# Substitutions in a minibinder against a PaaX-like Cas2-like domain

A phenylalanine on one of the target's helices marked this binding site, with leucine, isoleucine and phenylalanine side chains from the starting binder gathered around it. The target was the transcriptional repressor PaaX-like central Cas2-like domain-containing protein from the Parcubacteria group, and its partner was an 80-residue minibinder.

Target sequence: MSKVRFVLEALGAVGFATLDSFFPRKYTRARSARILFGLDAAPRISRHDFSSVLWRLKREGLVARTTREGNAGWSITSKGEKTMKCFRPVIFVPPSDGIMRLVIFDIPEKERKKRRALRAELISFNFSQLQKSVWAGENPLPEDFLSFLDELNLKNKVHIFSVRKHGTLQK

Starting binder: MSQIDKIVRFLLANIEENRDPSVSRLTERDLYDFLKFLMGRSFSKREIEEIMRLILRRAPFFFRMRRDRRGNIVLVVRKR

Here is the predicted structure of the unmutated complex.
Amino acid sequence: MSKVRFVLEALGAVGFATLDSFFPRKYTRARSARILFGLDAAPRISRHDFSSVLWRLKREGLVARTTREGNAGWSITSKGEKTMKCFRPVIFVPPSDGIMRLVIFDIPEKERKKRRALRAELISFNFSQLQKSVWAGENPLPEDFLSFLDELNLKNKVHIFSVRKHGTLQK
Amino acid sequence: MSQIDKIVRFLLANIEENRDPSVSRLTERDLYDFLKFLMGRSFSKREIEEIMRLILRRAPFFFRMRRDRRGNIVLVVRKR
């Protein structure tokens, strides 16, 4: 599962959490469960990566910073919940090869359900939104992703590029 | 989908990839302690048993069920 999808699903499951809820600073007796459920071991997802994904999801409107009982934390938004409903079953995500890719699309408002499905699929492949309708990731997009576009009749509205020089793009 | 269903879906999302030789079982205490820290609330014995049974139902090729001396559910990790 992609890091981005993992974080969104984790927050969706718990509703509200601080970063310390997922990565306690004190050692706990829950280590076996943390290992089995993917919260303790590198390279699955670090505290830093989890936090970075949360801020990116906030920019996308899928999560929000909130305060509960005096602690700053995170909650899933209504948009985030709708995106979770679009997730397809877990599929093989090719490992990152370090090559930045951009996905650019122009999907009309009347097809907003397709746009939501595309965003959920991009999240599943560990892509994040850079700007409105511009997404970036370092995972190859396999033939299964192209088949997904064909199924939604989006082939001519979605464009995929590999970035040769990053310019102002950040990793 | 209920909160319990969402929790179990999340917990099992990468269960095969998270297989670890040092972890052969998941006890009710392990699950309680984990969920209490994760969600910031206590869970009843009934709730923990329900979650344990749902985990087993959703991952029958990864876990098998045992009971300890006190009758608590223990999920034993199956060999690959």

All structures and changes in binding were computed predictions, unconfirmed by measurement. Each trial altered the incumbent, the best design up to that point, and was compared with it. Substituted residues always belong to the binder.

## 1. Positions 34 and 38

Phe34 to Asp and Leu38 to Ile, both in helix 2, lowered predicted affinity. The phenylalanine had rested against target Ala30, Ala33, Arg34, Phe37 and Leu39. Aspartate hydrogen-bonded to the backbone of target Ala33 and Arg34 but abandoned the rest, while isoleucine lost target Val14. The new polar bonds probably could not repay the lost hydrophobic contact.

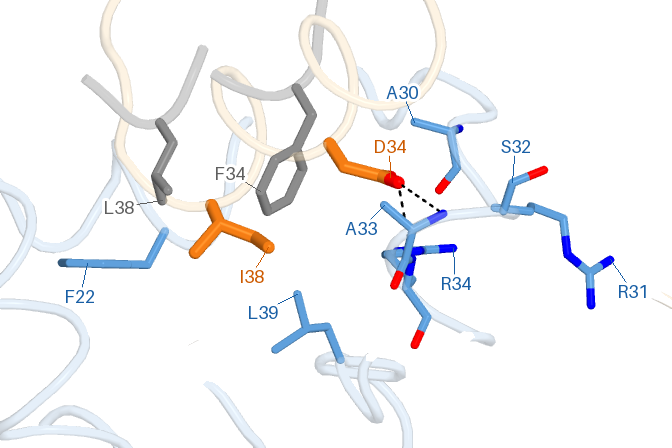
Phe34 to Asp and Leu38 to Ile, with old side chains gray, new ones orange and target residues, including Phe22, Ala33 and Arg34, blue. Throughout, dashed lines are the polar contacts of just the one model drawn; the text goes by what most predictions agree on, which may be fewer bonds.

## 2. Positions 30 and 60

With Asp30 to Glu in helix 2 and Pro60 to Arg in a loop, predicted affinity rose. Aspartate had only grazed the target, whereas glutamate, one carbon longer, hydrogen-bonded to target Ser32. Position 60 made no lasting contact before or after. Extra reach was a plausible explanation, though neither substitution was tested alone. Both were carried forward.

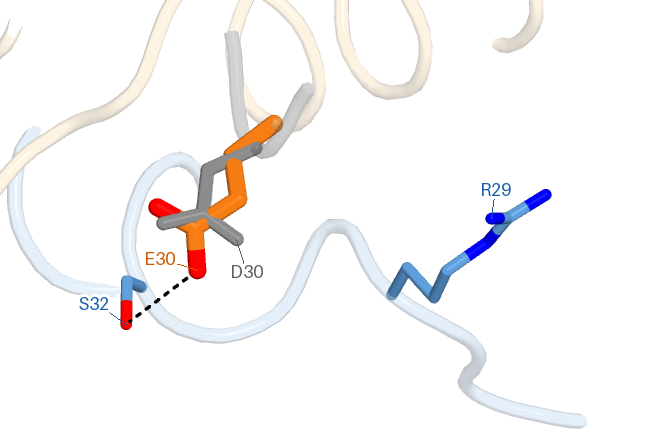
Asp30 to Glu beside target Arg29 and Ser32.

## 3. Positions 17 and 30

Glu17 to Gly in helix 1, together with Glu30 to Asn, was predicted to diminish binding greatly. Glycine surrendered a hydrogen bond to the backbone of target Met1 and may also have loosened the helix. Asparagine exchanged the bond to target Ser32 for one to the backbone of target Arg29. The incumbent stayed.

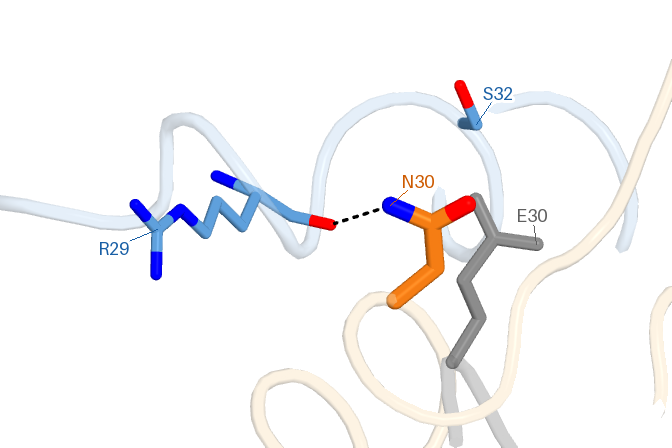
Glu30 to Asn beside target Arg29 and Ser32.

## 4. Positions 6 and 23

Lys6 to Arg in helix 1 and Val23 to Gly in a loop sent predicted affinity sharply down. Arginine gained a salt bridge to target Glu81 and a hydrogen bond to the backbone of target Gly12. Glycine, however, lost valine's contacts with target Ser32, Ile35 and Leu36. Uncovering that largely nonpolar patch may have outweighed the gains, and the pair was dropped.

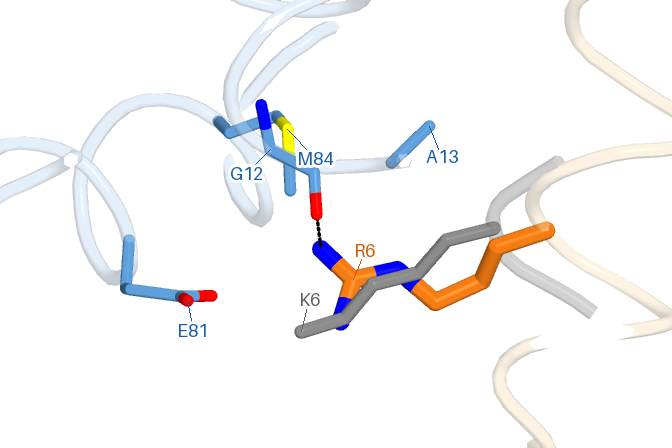
Lys6 to Arg with target Gly12, Ala13, Glu81 and Met84.

## 5. Positions 14 and 17

Asn14 to Ala and Glu17 to Met, a turn apart on helix 1, were predicted to boost binding. Both old residues had engaged target Met1. Alanine instead nestled against target Phe6 and Phe37, and the flexible methionine spanned target Met1, Phe6, Arg44 and Ile45. Nonpolar side chains seemed to suit this greasy surface better, and the pair joined the incumbent.

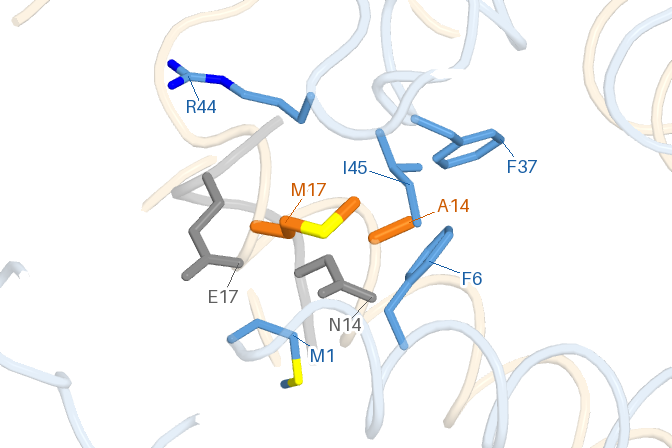
Asn14 to Ala and Glu17 to Met near target Met1, Phe6, Phe37, Arg44 and Ile45, with the old binder overlaid on the new pose.

## 6. Positions 9 and 18

After Arg9 to Met in helix 1 and Asn18 to Thr in the following loop, predicted affinity fell. Methionine still touched target Glu9 but could keep neither the salt bridge to it nor the hydrogen bond to the backbone of target Met84. Threonine bonded to the backbone of target Leu36 and Gly38 but lost target Arg44. Either loss could have mattered, and neither substitution was kept.

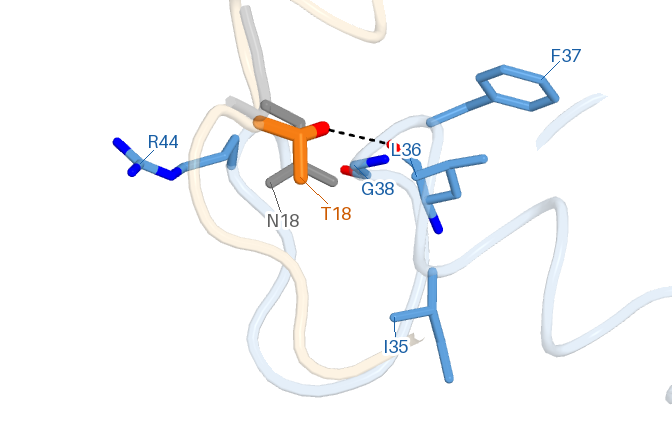
Asn18 to Thr with target Ile35, Leu36, Gly38 and Arg44.

## 7. Positions 6 and 14

Lys6 to Val with Ala14 to Phe brought a large fall in predicted affinity and was discarded. The complex could not be modelled reliably, so no new contacts were available to explain it. Alanine had sat against target Phe6 and Phe37, where a bulky ring may not have fitted, but removing lysine from beside target Gly12 and Ala13 could also have contributed.

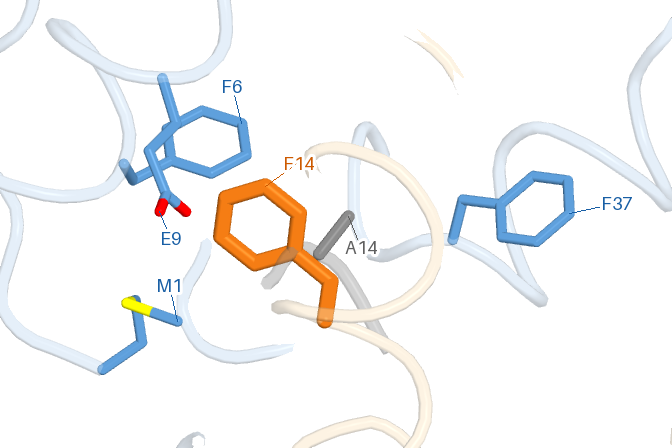
Ala14 to Phe with target Met1, Phe6, Glu9 and Phe37.

## 8. Positions 18 and 33

Asn18 to Ser and, in helix 2, Asp33 to His left predicted affinity about level, so the incumbent remained. Serine kept only the hydrogen bond to the backbone of target Leu36, and histidine lay against target Arg29 as aspartate had. Asparagine's bond to target Arg44 thus looked dispensable, pointing to binder Arg9 as the costlier loss in trial 6. However, new contacts, including a salt bridge from binder Arg60 to target Glu121, may have compensated here.

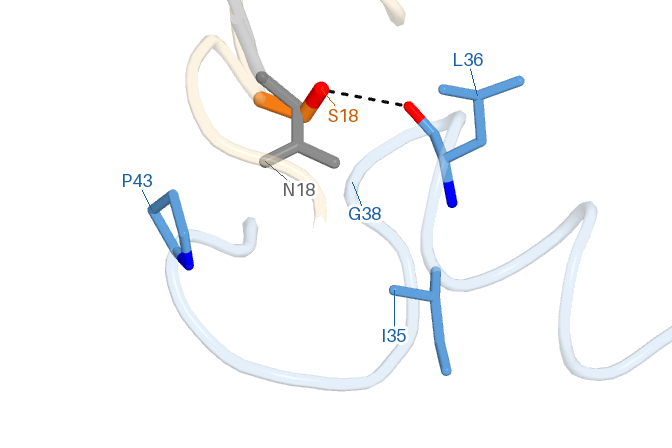
Asn18 to Ser near target Ile35, Leu36 and Gly38, with the old binder overlaid on the new pose.

## 9. Positions 11 and 30

Leu11 to Trp in helix 1 and Glu30 to Phe were predicted to diminish binding severely. Tryptophan met target Phe37 as leucine had, but binder Ile15 lost contact with that ring, perhaps through crowding. Phenylalanine touched target Leu36, yet could not replace glutamate's hydrogen bonds to the backbone of target Ser32 and Ala33. Both were rejected.

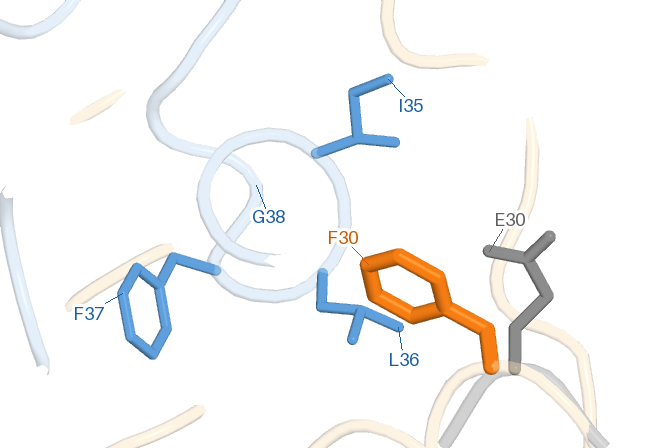
Glu30 to Phe near target Ile35, Leu36 and Phe37, with the old binder overlaid on the new pose.

## 10. Positions 34 and 39

Phe34 to Ile and Met39 to Trp, both in helix 2, made predicted affinity fall steeply. Isoleucine retained target Ala33 and Phe37 but no longer reached Arg34 or Leu39. Tryptophan kept methionine's contact with target Val14 and added a hydrogen bond to the backbone of target Ala13. Reduced coverage at 34, excess bulk at 39, or both may have been responsible. The incumbent held.

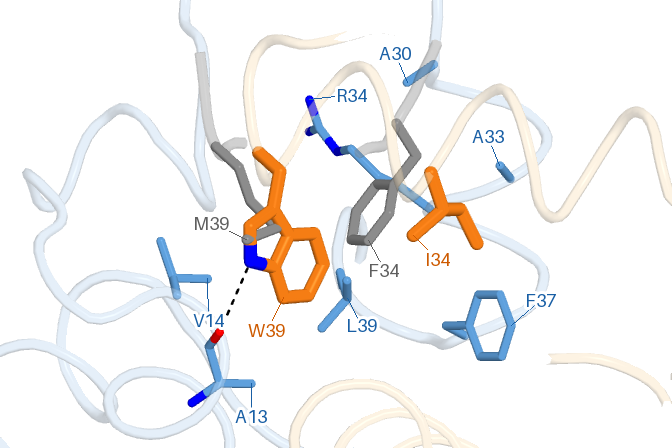
Phe34 to Ile and Met39 to Trp with target Ala13, Val14, Ala33, Arg34, Phe37 and Leu39.

## 11. Positions 26 and 30

Leu26 to Val in strand 1, paired with Glu30 to Arg, reduced predicted affinity and was not retained. Leucine had bridged target Ala33, Leu36 and Phe37, of which the shorter valine reached only Leu36. Arginine bonded to the backbone of target Arg29 instead of Ser32 and Ala33. That shift echoed trial 3 and suggested a poor exchange.

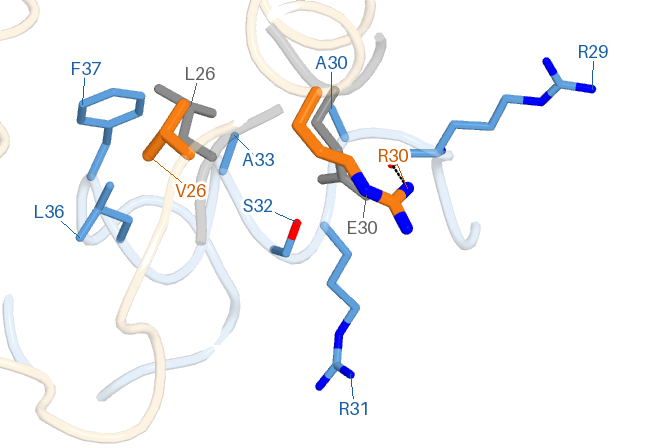
Leu26 to Val and Glu30 to Arg with target Arg29, Ser32, Ala33, Leu36 and Phe37.

## 12. Positions 13 and 61

With Ala13 to Thr in helix 1 and Phe61 to Ser in a loop, predicted affinity rose. Alanine had touched only target Met1. Threonine also met target Arg5 and Phe6, and hydrogen-bonded to Arg5 and Glu9. Serine bonded to the backbone of target Phe92, whereas phenylalanine had lacked a consistent partner. Either small hydroxyl side chain may have helped, and both entered the incumbent.

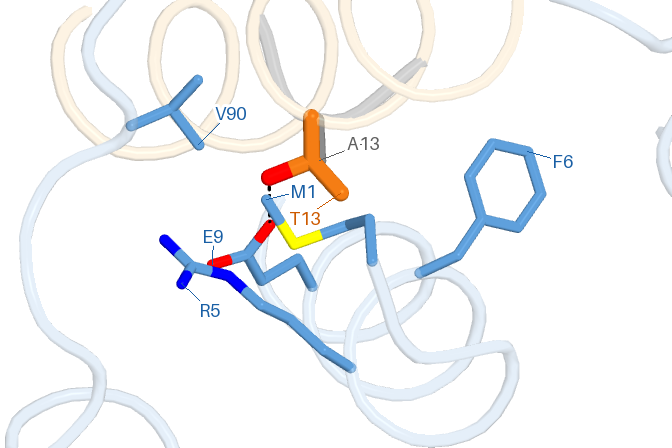
Ala13 to Thr near target Met1, Arg5, Phe6 and Glu9, with the old binder overlaid on the new pose.

## 13. Positions 16 and 34

Glu16 to Ala in helix 1 and Phe34 to Tyr were predicted to diminish binding. Alanine touched target Met1 in place of Val90 and Phe92, and binder Leu12 and Ile15 also parted from target Phe92. Tyrosine lost target Leu39, possibly because its hydroxyl suited that nonpolar neighbor poorly. The pair was set aside.

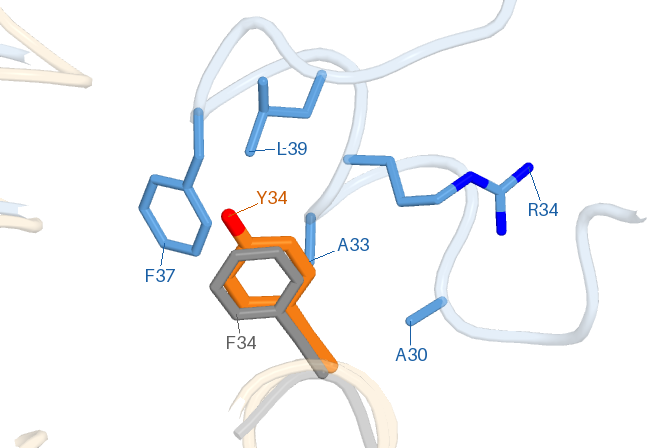
Phe34 to Tyr with target Ala33, Arg34, Phe37 and Leu39.

## 14. Positions 24 and 69

The loop substitutions Ser24 to Leu and Arg69 to Glu left predicted affinity essentially unchanged. Neither position engaged the target steadily in either form, which probably explained why added bulk and a reversed charge mattered little, despite some contacts lapsing elsewhere. The incumbent was retained.

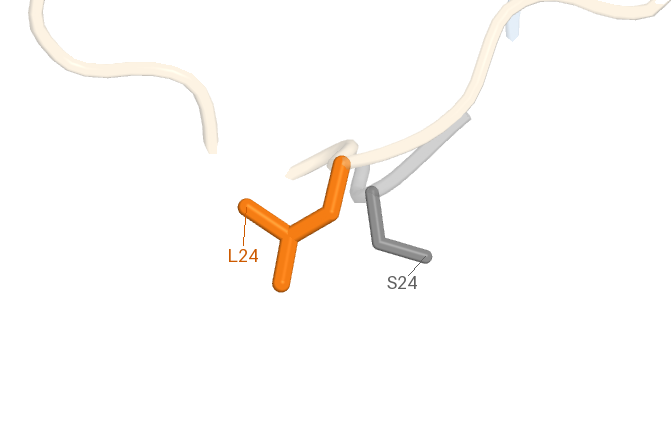
Ser24 to Leu, with no target residue near enough to draw.

## 15. Positions 26 and 33

Following Leu26 to Ser and Asp33 to Trp, predicted affinity fell. Serine merely brushed the target helix, where leucine had sat against Ala33, Leu36 and Phe37. Tryptophan lay against target Arg29 but gave up aspartate's salt bridge to it. As in trial 11, shortening residue 26 may have cost hydrophobic contact. Neither substitution was adopted.

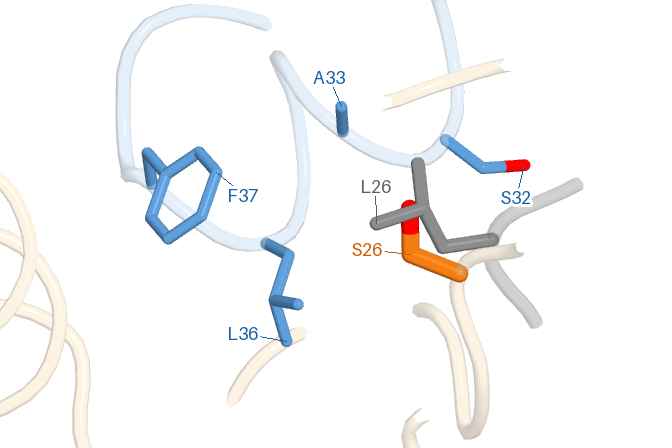
Leu26 to Ser with target Ser32, Ala33, Leu36 and Phe37.

## The resulting design

The best design came from trial 12, with predicted affinity far above that of the start and a confidently modelled interface. It carried Ala13 to Thr, Asn14 to Ala, Glu17 to Met, Asp30 to Glu, Pro60 to Arg and Phe61 to Ser.

Final binder: MSQIDKIVRFLLTAIEMNRDPSVSRLTERELYDFLKFLMGRSFSKREIEEIMRLILRRARSFFRMRRDRRGNIVLVVRKR

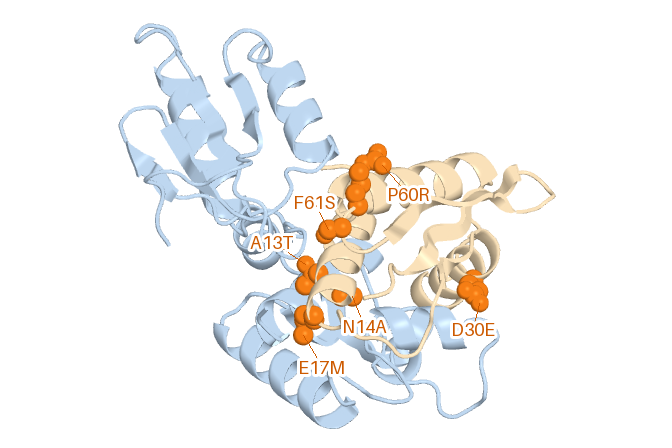
The final complex, with the target pale blue, the binder pale orange and side chains that differ from the start as orange spheres.

## What this target wants from a binder

Because substitutions came in pairs, preferences at single positions remained inferences. The predictions favored close nonpolar coverage of target Phe6, Leu36 and Phe37 and their neighbors. On the binder, that meant a small alanine at 14, a flexible methionine at 17, aliphatic Leu11, Val23 and Leu26, and phenylalanine at 34, where designs bearing aspartate, isoleucine or tyrosine all fared worse.

Around this core, the predictions favored binder Arg9 and Thr13 as polar partners for target Glu9, and binder Glu16 and Ser61 beside target Phe92. Glutamate was preferred at binder position 30, although its bond to target Ser32 did not persist in the final model.

The changes to avoid, by these predictions, were shrinking binder residues 17, 23 or 26, removing the charge at 9, and placing large aromatic rings at 11, 14, 30 or 39. New hydrogen bonds or salt bridges did not rescue predicted affinity when residue 23 or 34 lost its hydrophobic contacts.